# Editing an antibody Fv against a Bradyrhizobium antitoxin-domain protein

Target, the antitoxin Xre/MbcA/ParS-like toxin-binding domain-containing protein from Bradyrhizobium: MTRNEYVRHSKEHALSLLKAGRAHEAVAWMMTNMRVSPSFRIPREIHAIGICAAAANDAAGVRAYIEGFV

Starting Fv: VH: QVQLVQSGAEVKKPGASVKVSCKASGYTFTDSFINWVRQAPGQGLEWMGWIYPGRGYTNYAQKVQGRVTMTADTSTSTAYMDLRSLRSDDTAVYYCARLYSSYGEISDSYMDVWGQGTTVTVSS VL: DIVMTQTPLSLSVTPGQPASISCKSSQSLVDDDGDTYLYWYLQKPGQPPQLLIYEVSNRFSGVPDRFSGSGSGTDFTLKISRVEAEDVGIYYCMQSLQPPFTFGQGTKVEIK

Computed backbone of the complex, before any changes:
């Protein structure tokens, strides 16, 4: 699986969790899946955006966080 | 060029409030946290908190929790720090600073651009 | 809170000589991805802080190569190979691993 395919599949699953109303799980999924490879070195403040969005029940913010991964 | 320009100096009495502005230009304002950092006369730097503009997410240092409100106006690309119930030990220079970070394959994270500072003097 | 401790608190340096500043953190600054959130700032007289070194050892844009950072975990060092008059000011280490972001006490560097 290429990097781009892995990122796309991870985002698709996270978005499906979000659509099911499971925002905290969607963020946790992205955090976990963007950590599993050395090629995914993501600053902690980027993940803080997702955590804050979920805590605020900001579904649009969670979507923006997920969509920002490339 | 990325720039942060802050409002002018303020003189306040104990118990008053102050609202410092920080106008951003040269980058997408909603893409970066804005941090607020203060420095009392002859002292070091103290982080007060951050705001993520556009979404309004904030995190405040415990020492100022309950007295500070950080806001942003995306239409003017301006962040604000409102500090209430001022005490003499709030006398300091207040800075705003952008935390640059990027998504993707190679990521960097740093506070690179600082405002010029706003002197707030609290005296009775 | 993560405590950042700098030594020495003051340096008086002959122009052209090296300087070295130590910064120790009360806990590791390494995240789960292996990134280390340790930064060095210079505050020149009358100016806001300016970024010198990010993530331990990376020189920020425009920073002369006489500045270098090193270290790991909890122990970090900033070195100036040849101090110049324009290097005068207060140097701060800073961590951004987690809020609250915290700074060392500062090291004042002056020319003698």
């Amino acid at each position: 699986m290429t990097r781009n395919e892995y990122v796309r599949h991870s985002k698709e699953h996270a978005l499906s969790l979000l659509k099911a109303g499971r925002a905290h799980e969607a963020v946790a999924w992205m955090m976990t899946n963007m950590r599993v490879s050395p090629s995914f070195r993501i600053p902690r403040e980027i993940h803080a955006i997702g955590i804050c969005a979920a805590a605020a029940n900001d579904a649009a913010g969670v979507r923006a966080y997920i969509e920002g991964f490339v | 060029q990325v720039q942060l320009v802050q409002s002018g100096a303020e003189v306040k009495k104990p118990g008053a409030s102050v609202k410092v502005s920080c106008k951003a230009s040269g980058y997408t304002f909603t893409d970066s946290f804005i941090n607020w950092v203060r420095q009392a006369p002859g002292q070091g730097l103290e982080w007060m908190g951050w705001i993520y503009p556009g979404r309004g997410y904030t995190n405040y240092a415990q020492k100022v929790q309950g007295r500070v409100t950080m806001t942003a106006d995306t239409s003017t690309s301006t962040a604000y720090m409102d500090l209430r119930s001022l005490r003499s030990d709030d006398t300091a220079v207040y800075y705003c600073a952008r935390l640059y970070s990027s998504y993707g394959e190679i990521s960097d994270s740093y506070m690179d651009v600082w405002g010029q500072g706003t002197t707030v003097t609290v005296s009775s | 809170d993560i405590v950042m401790t700098q030594t020495p608190l003051s340096l008086s340096v002959t122009p052209g000589q090296p300087a070295s500043i130590s910064c120790k953190s009360s806990q590791s600054l390494v995240d789960d991805d292996g990134d280390t959130y340790l930064y060095w700032y210079l505050q020149k007289p009358g100016q806001p802080p300016q970024l010198l070194i990010y993530e331990v050892s990376n020189r920020f844009s425009g920073v002369p190569d006489r500045f270098s950072g090193s270290g790991s975990g909890t122990d970090f060092t900033l070195k100036i190979s040849r101090v110049e008059a324009e290097d005068v000011g207060i140097y701060y280490c800073m961590q951004s691993l987690q809020p609250p972001f915290t700074f060392g006490q500062g090291t004042k560097v002056e020319i003698k």

The site centred on the target's R41–P43 loop and the helix that follows it. The heavy chain (HC) covered P43, E45, I46 and I49 and reached D58, while the light chain (LC) faced the target's R35, R41 and R44.

Antibody residues are marked HC or LC, and unmarked residues belong to the target. Numbering is sequential along each chain. All structures and binding outcomes were computed, and none was measured.

## Mutant 1

The HC edits were Y to F at position 57, S to N at 102 and S to G at 107, with LC D to N at 33. Predicted affinity fell sharply, so the starting Fv remained the working design. The mutant could not be placed reliably on the target. Losing the HC Y57 hydroxyl that bonded to D58 may have contributed, but HC S107 and LC D33 had also made hydrogen bonds.

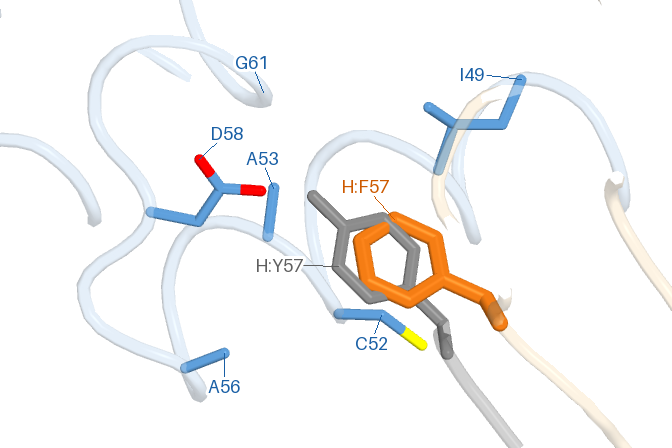
HC Y to F at position 57 near I49, C52, A53 and D58, with the old side chain gray, the new one orange and target residues blue. Throughout, dashed lines are the polar contacts of just the one model drawn; the text goes by what most predictions agree on, which may be fewer bonds.

## Mutant 2

HC S to A at position 101 was paired with LC F to Y at position 101. Computed binding went up, and this became the working design. HC A101 gave up the serine's hydrogen bond to E45 but still rested against P43 and I46. LC Y101 supplied a new bond to E45. The pair may have served the glutamate while placing a nonpolar group beside I46, although neither edit was tested alone.

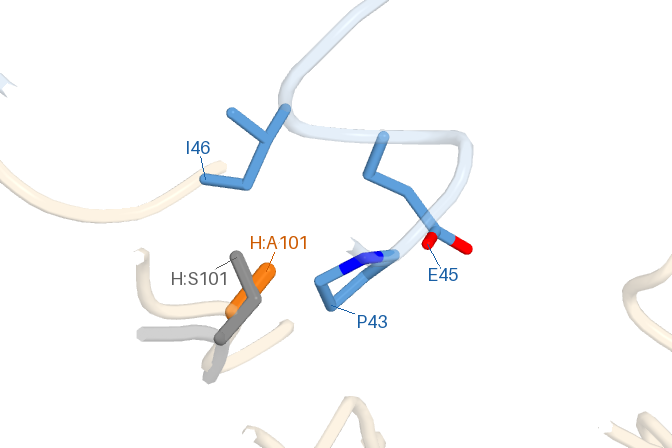
HC S to A at position 101, beside P43, E45 and I46.

## Mutant 3

This mutant combined HC I to D at position 106 and S to Y at 109 with LC D to H at 32 and Y to D at 37. Computed binding went down, and the edits were dropped. HC Y109 lost the hydrogen bond to E45, LC H32 lost the salt bridge to R35, and LC D37 no longer held R44. New loop contacts from LC D33 apparently did not compensate.

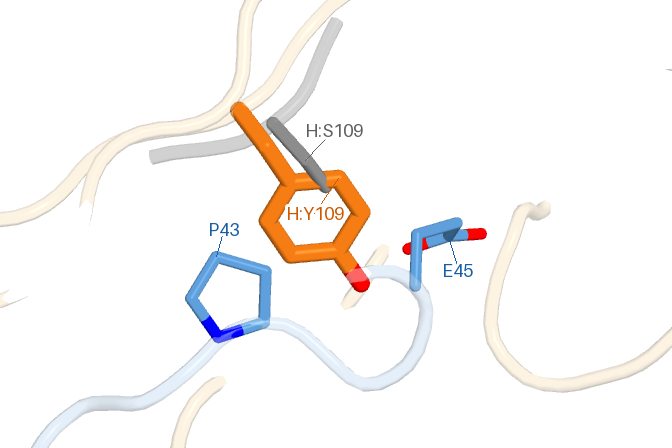
HC S to Y at position 109, with P43 and E45.

## Mutant 4

HC Y to F at position 52 and LC Y to R at position 101 left predicted affinity about level, and neither was kept. HC F52 still lay against I49, suggesting that the ring was sufficient there. LC R101 formed a salt bridge with E45, but LC Y37 lost its bond to the R44 backbone, possibly offsetting any gain.

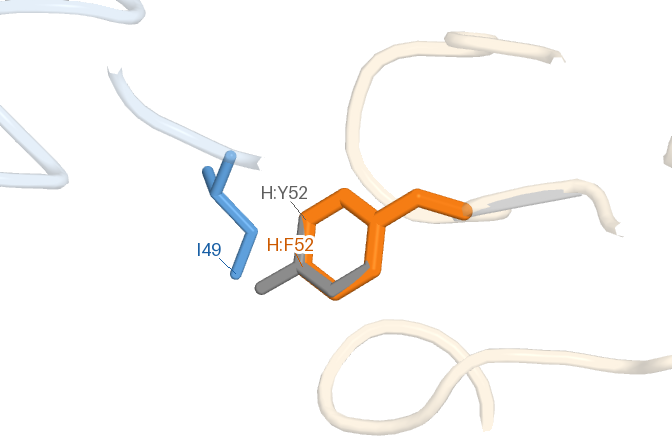
HC Y to F at position 52, next to I49.

## Mutant 5

With HC D to N at position 31 and LC L to G at position 97, computed binding hardly moved, and the working design stood. HC position 31 had no stable contact in either form. LC G97 largely let go of R44, and the LC D32–R35 salt bridge and LC Y37–R44 hydrogen bond disappeared. The contacts did not explain why this was tolerated.

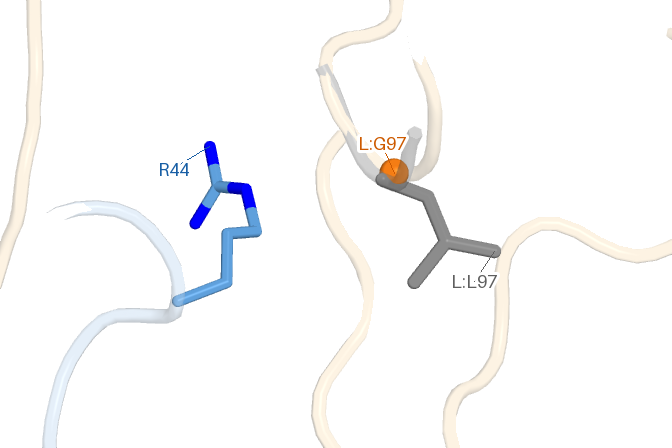
LC L to G at position 97, beside R44.

## Mutant 6

Both edits were in the HC: S to D at position 107 and S to I at 109. Predicted affinity fell, and the pair was discarded. The serines had hydrogen-bonded to the R41 backbone and to E45, and both bonds were lost. HC I109 still touched P43 and E45, but a bulky nonpolar group may have been a poor neighbour for the carboxylate.

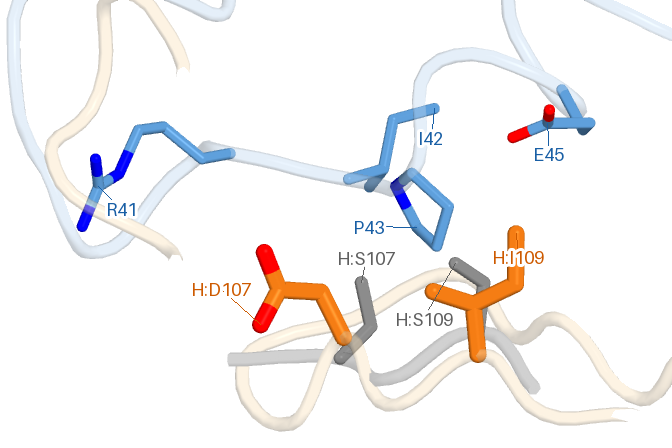
HC S to D at position 107 and S to I at 109, with R41, I42, P43 and E45.

## Mutant 7

HC E to T at position 105 accompanied LC D to Y at 31, D to E at 35 and Y to D at 37. Computed binding was essentially unchanged, so nothing carried forward. HC T105 lost the R3 salt bridge, and LC D37 only grazed R44. LC E35 preserved the R41 salt bridge, while LC Y31 bonded to R35 and leaned on R44, perhaps replacing the ring removed from LC position 37.

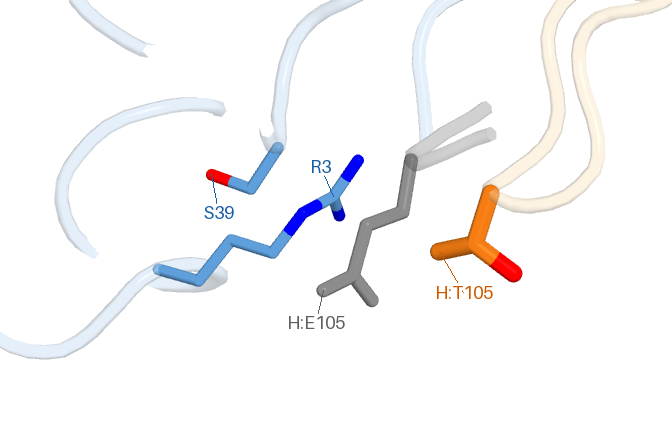
HC E to T at position 105, near R3 and S39.

## Mutant 8

The only edit was LC D to N at position 35. Predicted affinity rose, and the working design took it on. The neutral amide stayed against R41, exchanging a salt bridge for a hydrogen bond, and LC D32 lost its bridge to R35. Those contacts did not obviously explain a gain. One possibility is that removing a charge eased repulsion within this aspartate-rich LC loop.

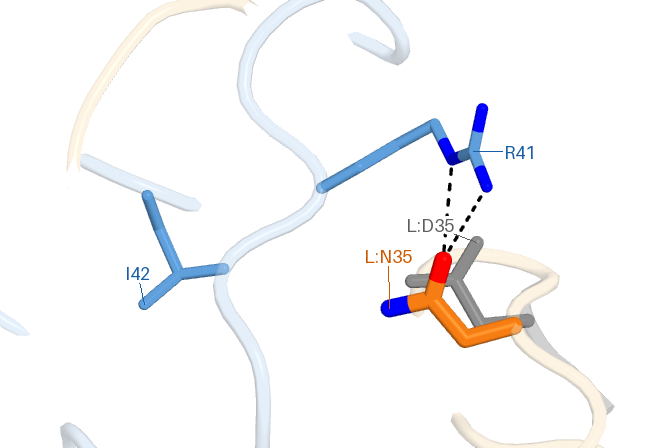
LC D to N at position 35, with R41 and I42.

## Mutant 9

The HC received S to Y at position 102 and Y to M at 103, and the LC received S to H at 96 and Q to D at 98. Computed binding went down, and the mutant was set aside. HC M103 stayed against I46, G68 and F69 but lacked the tyrosine's hydrogen bond to the Y65 backbone, while HC Y102 made little contact. The decline came despite new links from LC H96 to E45 and LC D98 to R44.

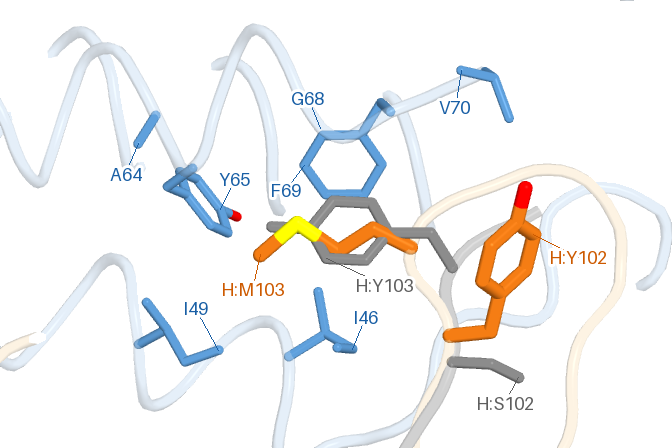
HC Y to M at position 103 and S to Y at 102, near I46, Y65, G68 and F69.

## Mutant 10

LC L to I at position 97, tested alone, made no clear difference to predicted affinity and was not adopted. Isoleucine kept both the packing and the main-chain hydrogen bond with R44, as might be expected of a similarly sized aliphatic residue. LC N35 gained a bond to the R41 backbone without evident benefit.

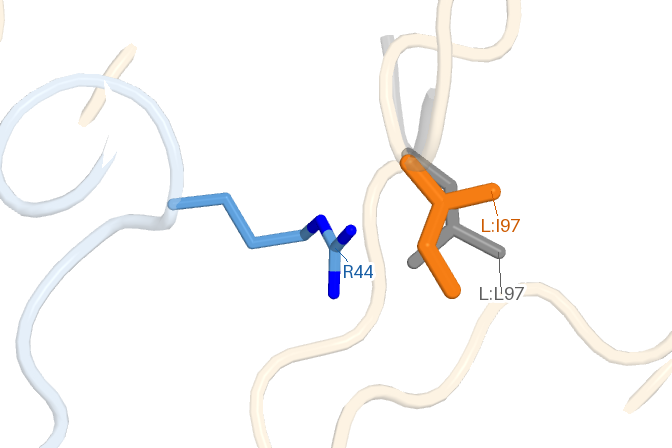
LC L to I at position 97, against R44.

## Mutant 11

The HC carried F to Y at position 33, E to R at 105, and S to T at both 107 and 109. Computed binding held steady, and the working design was retained. HC Y33 and HC T107 added hydrogen bonds to the E45 and R41 backbones. However, HC R105 put a positive charge near R3 in place of a salt bridge, and HC T109 lost the bond to E45. Gains and losses may have cancelled.

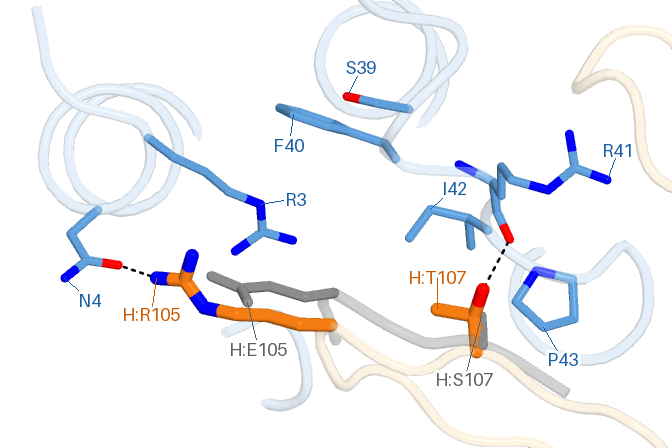
HC S to T at position 107 and E to R at 105, with R3, N4, R41 and P43.

## Mutant 12

After HC S to A at position 32, predicted affinity stayed about where it was, and the edit was left out. Neither residue made a lasting contact with the target, consistent with a position outside the interface.

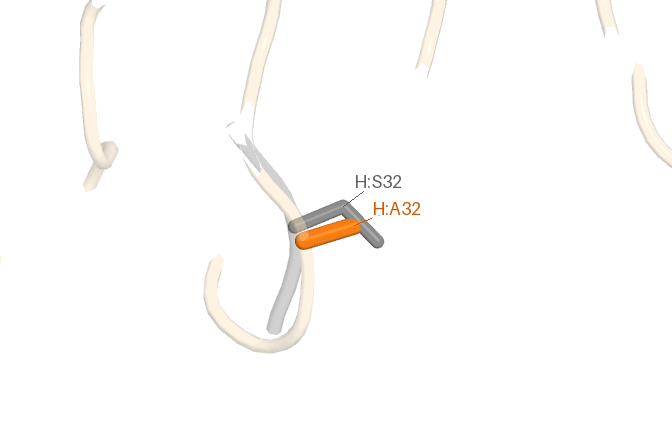
HC S to A at position 32, with no target residue close enough to draw.

## Mutant 13

HC F to L at position 33, G to D at 104 and S to N at 109 were joined by LC D to R at 32. Computed binding went down steeply, and all were rejected. No dependable bound structure emerged, so the cause remained uncertain. HC F33 had covered E45 and I49, HC G104 may have had little room for a side chain, and LC R32 could have repelled R35.

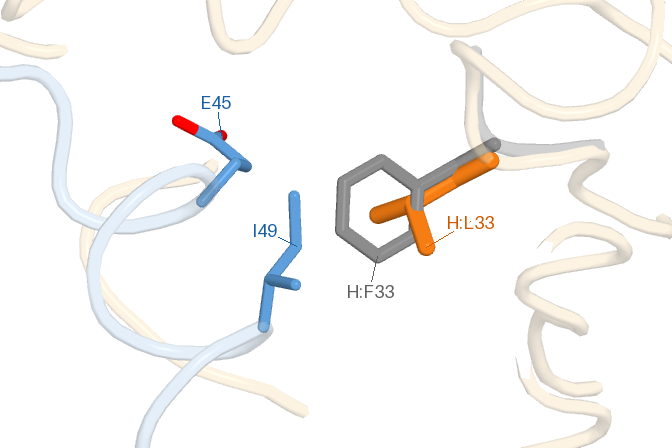
HC F to L at position 33 near E45 and I49, with the mutant laid onto the earlier design's pose.

## Mutant 14

The edits were HC Y to L at position 103 and G to S at 104, plus LC N to S at 35 and L to G at 97. A large fall in predicted affinity ruled this mutant out. HC L103 lost contact with F69 and the bond to the Y65 backbone. LC S35 and LC G97 kept hydrogen bonds to R41 and R44 but no longer packed against them. Since LC G97 was tolerated in mutant 5, the HC edits were plausible contributors, though neither was isolated.

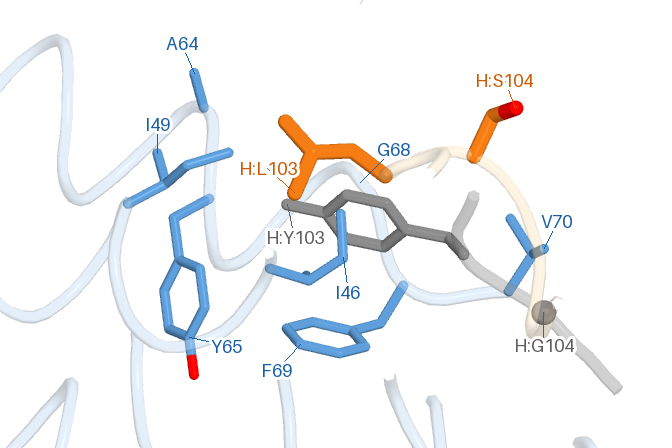
HC Y to L at position 103 and G to S at 104, near I46, Y65, G68, F69 and V70.

## Mutant 15

HC G to A at position 54, I to N at 106 and D to E at 108 came with LC L to I at 97. Computed binding went up, making this the working design. HC A54 and HC N106 had no consistent target contact, HC E108 only brushed P43, and LC I97 held R44 as leucine had. Elsewhere, HC Y57 gained packing with I49, and LC N35 bonded to the R41 backbone. Because the LC edit alone had been neutral, the HC edits may have helped indirectly, perhaps through loop shape.

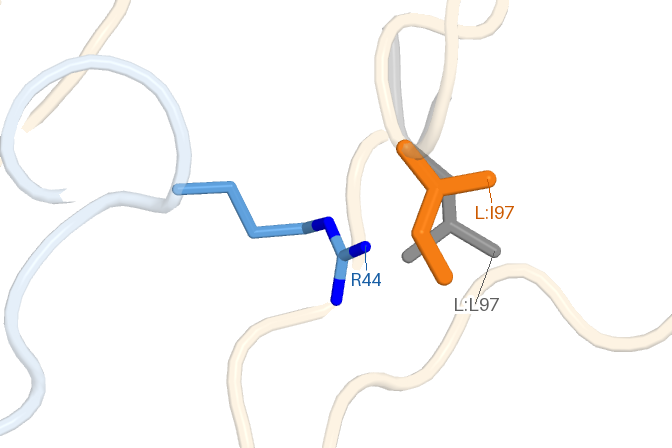
LC L to I at position 97, shown with R44.

## Mutant 16

HC Y to W at position 57 was the sole edit. Predicted affinity fell a long way, and tyrosine was kept. Tryptophan still covered I49, C52 and A53, but it touched D58 without hydrogen-bonding to it, and LC D31 lost its packing with R44. The site seemed to need the tyrosine's shape and hydroxyl more than extra aromatic surface.

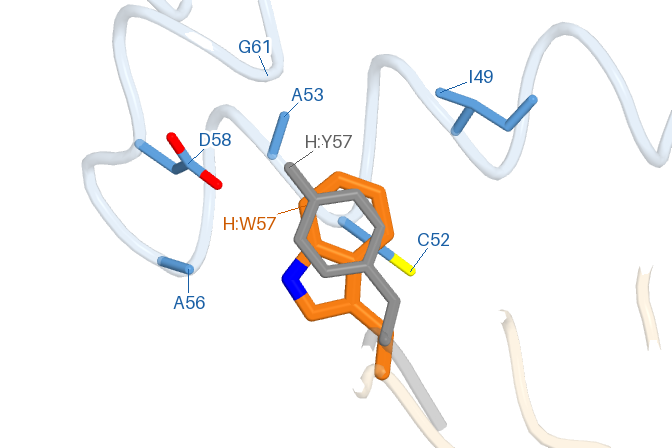
HC Y to W at position 57, among I49, C52, A53 and D58.

## The final design

The best design overall was mutant 15: VH: QVQLVQSGAEVKKPGASVKVSCKASGYTFTDSFINWVRQAPGQGLEWMGWIYPARGYTNYAQKVQGRVTMTADTSTSTAYMDLRSLRSDDTAVYYCARLYASYGENSESYMDVWGQGTTVTVSS VL: DIVMTQTPLSLSVTPGQPASISCKSSQSLVDDDGNTYLYWYLQKPGQPPQLLIYEVSNRFSGVPDRFSGSGSGTDFTLKISRVEAEDVGIYYCMQSIQPPYTFGQGTKVEIK

It carried HC A54, A101, N106 and E108, together with LC N35, I97 and Y101. Its predicted affinity was far above that of the starting Fv, and its interface was modelled with confidence.

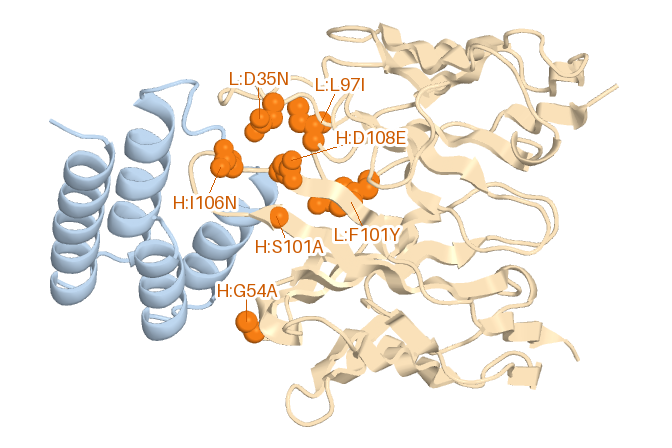
The whole final complex, with the target pale blue, the Fv pale orange and side chains that differ from the start as orange spheres.

## What this target wants

The predictions favored aromatic residues over the target's hydrophobic helical surface. The clearest case was HC Y57, with its ring on I49, C52 and A53 and its hydroxyl at D58. HC Y103 against I46 and F69 also appeared important, though it was only replaced alongside other edits. At HC positions 33 and 52, beside I49, either phenylalanine or tyrosine was tolerated.

Around P43 and E45, the predictions favored small side chains: alanine at HC 101, paired with tyrosine at LC 101, and serine or threonine at HC 107 and 109. The target's arginines did not simply call for more acid. Neutral LC N35 outperformed aspartate beside R41, and either leucine or isoleucine at LC 97 suited R44.

The best-supported edit to avoid was tryptophan at HC 57. Computed binding also went down in every mutant that removed the ring at HC 103, added a side chain at HC 104 or went larger than threonine at HC 109, although those cautions rest on combined edits.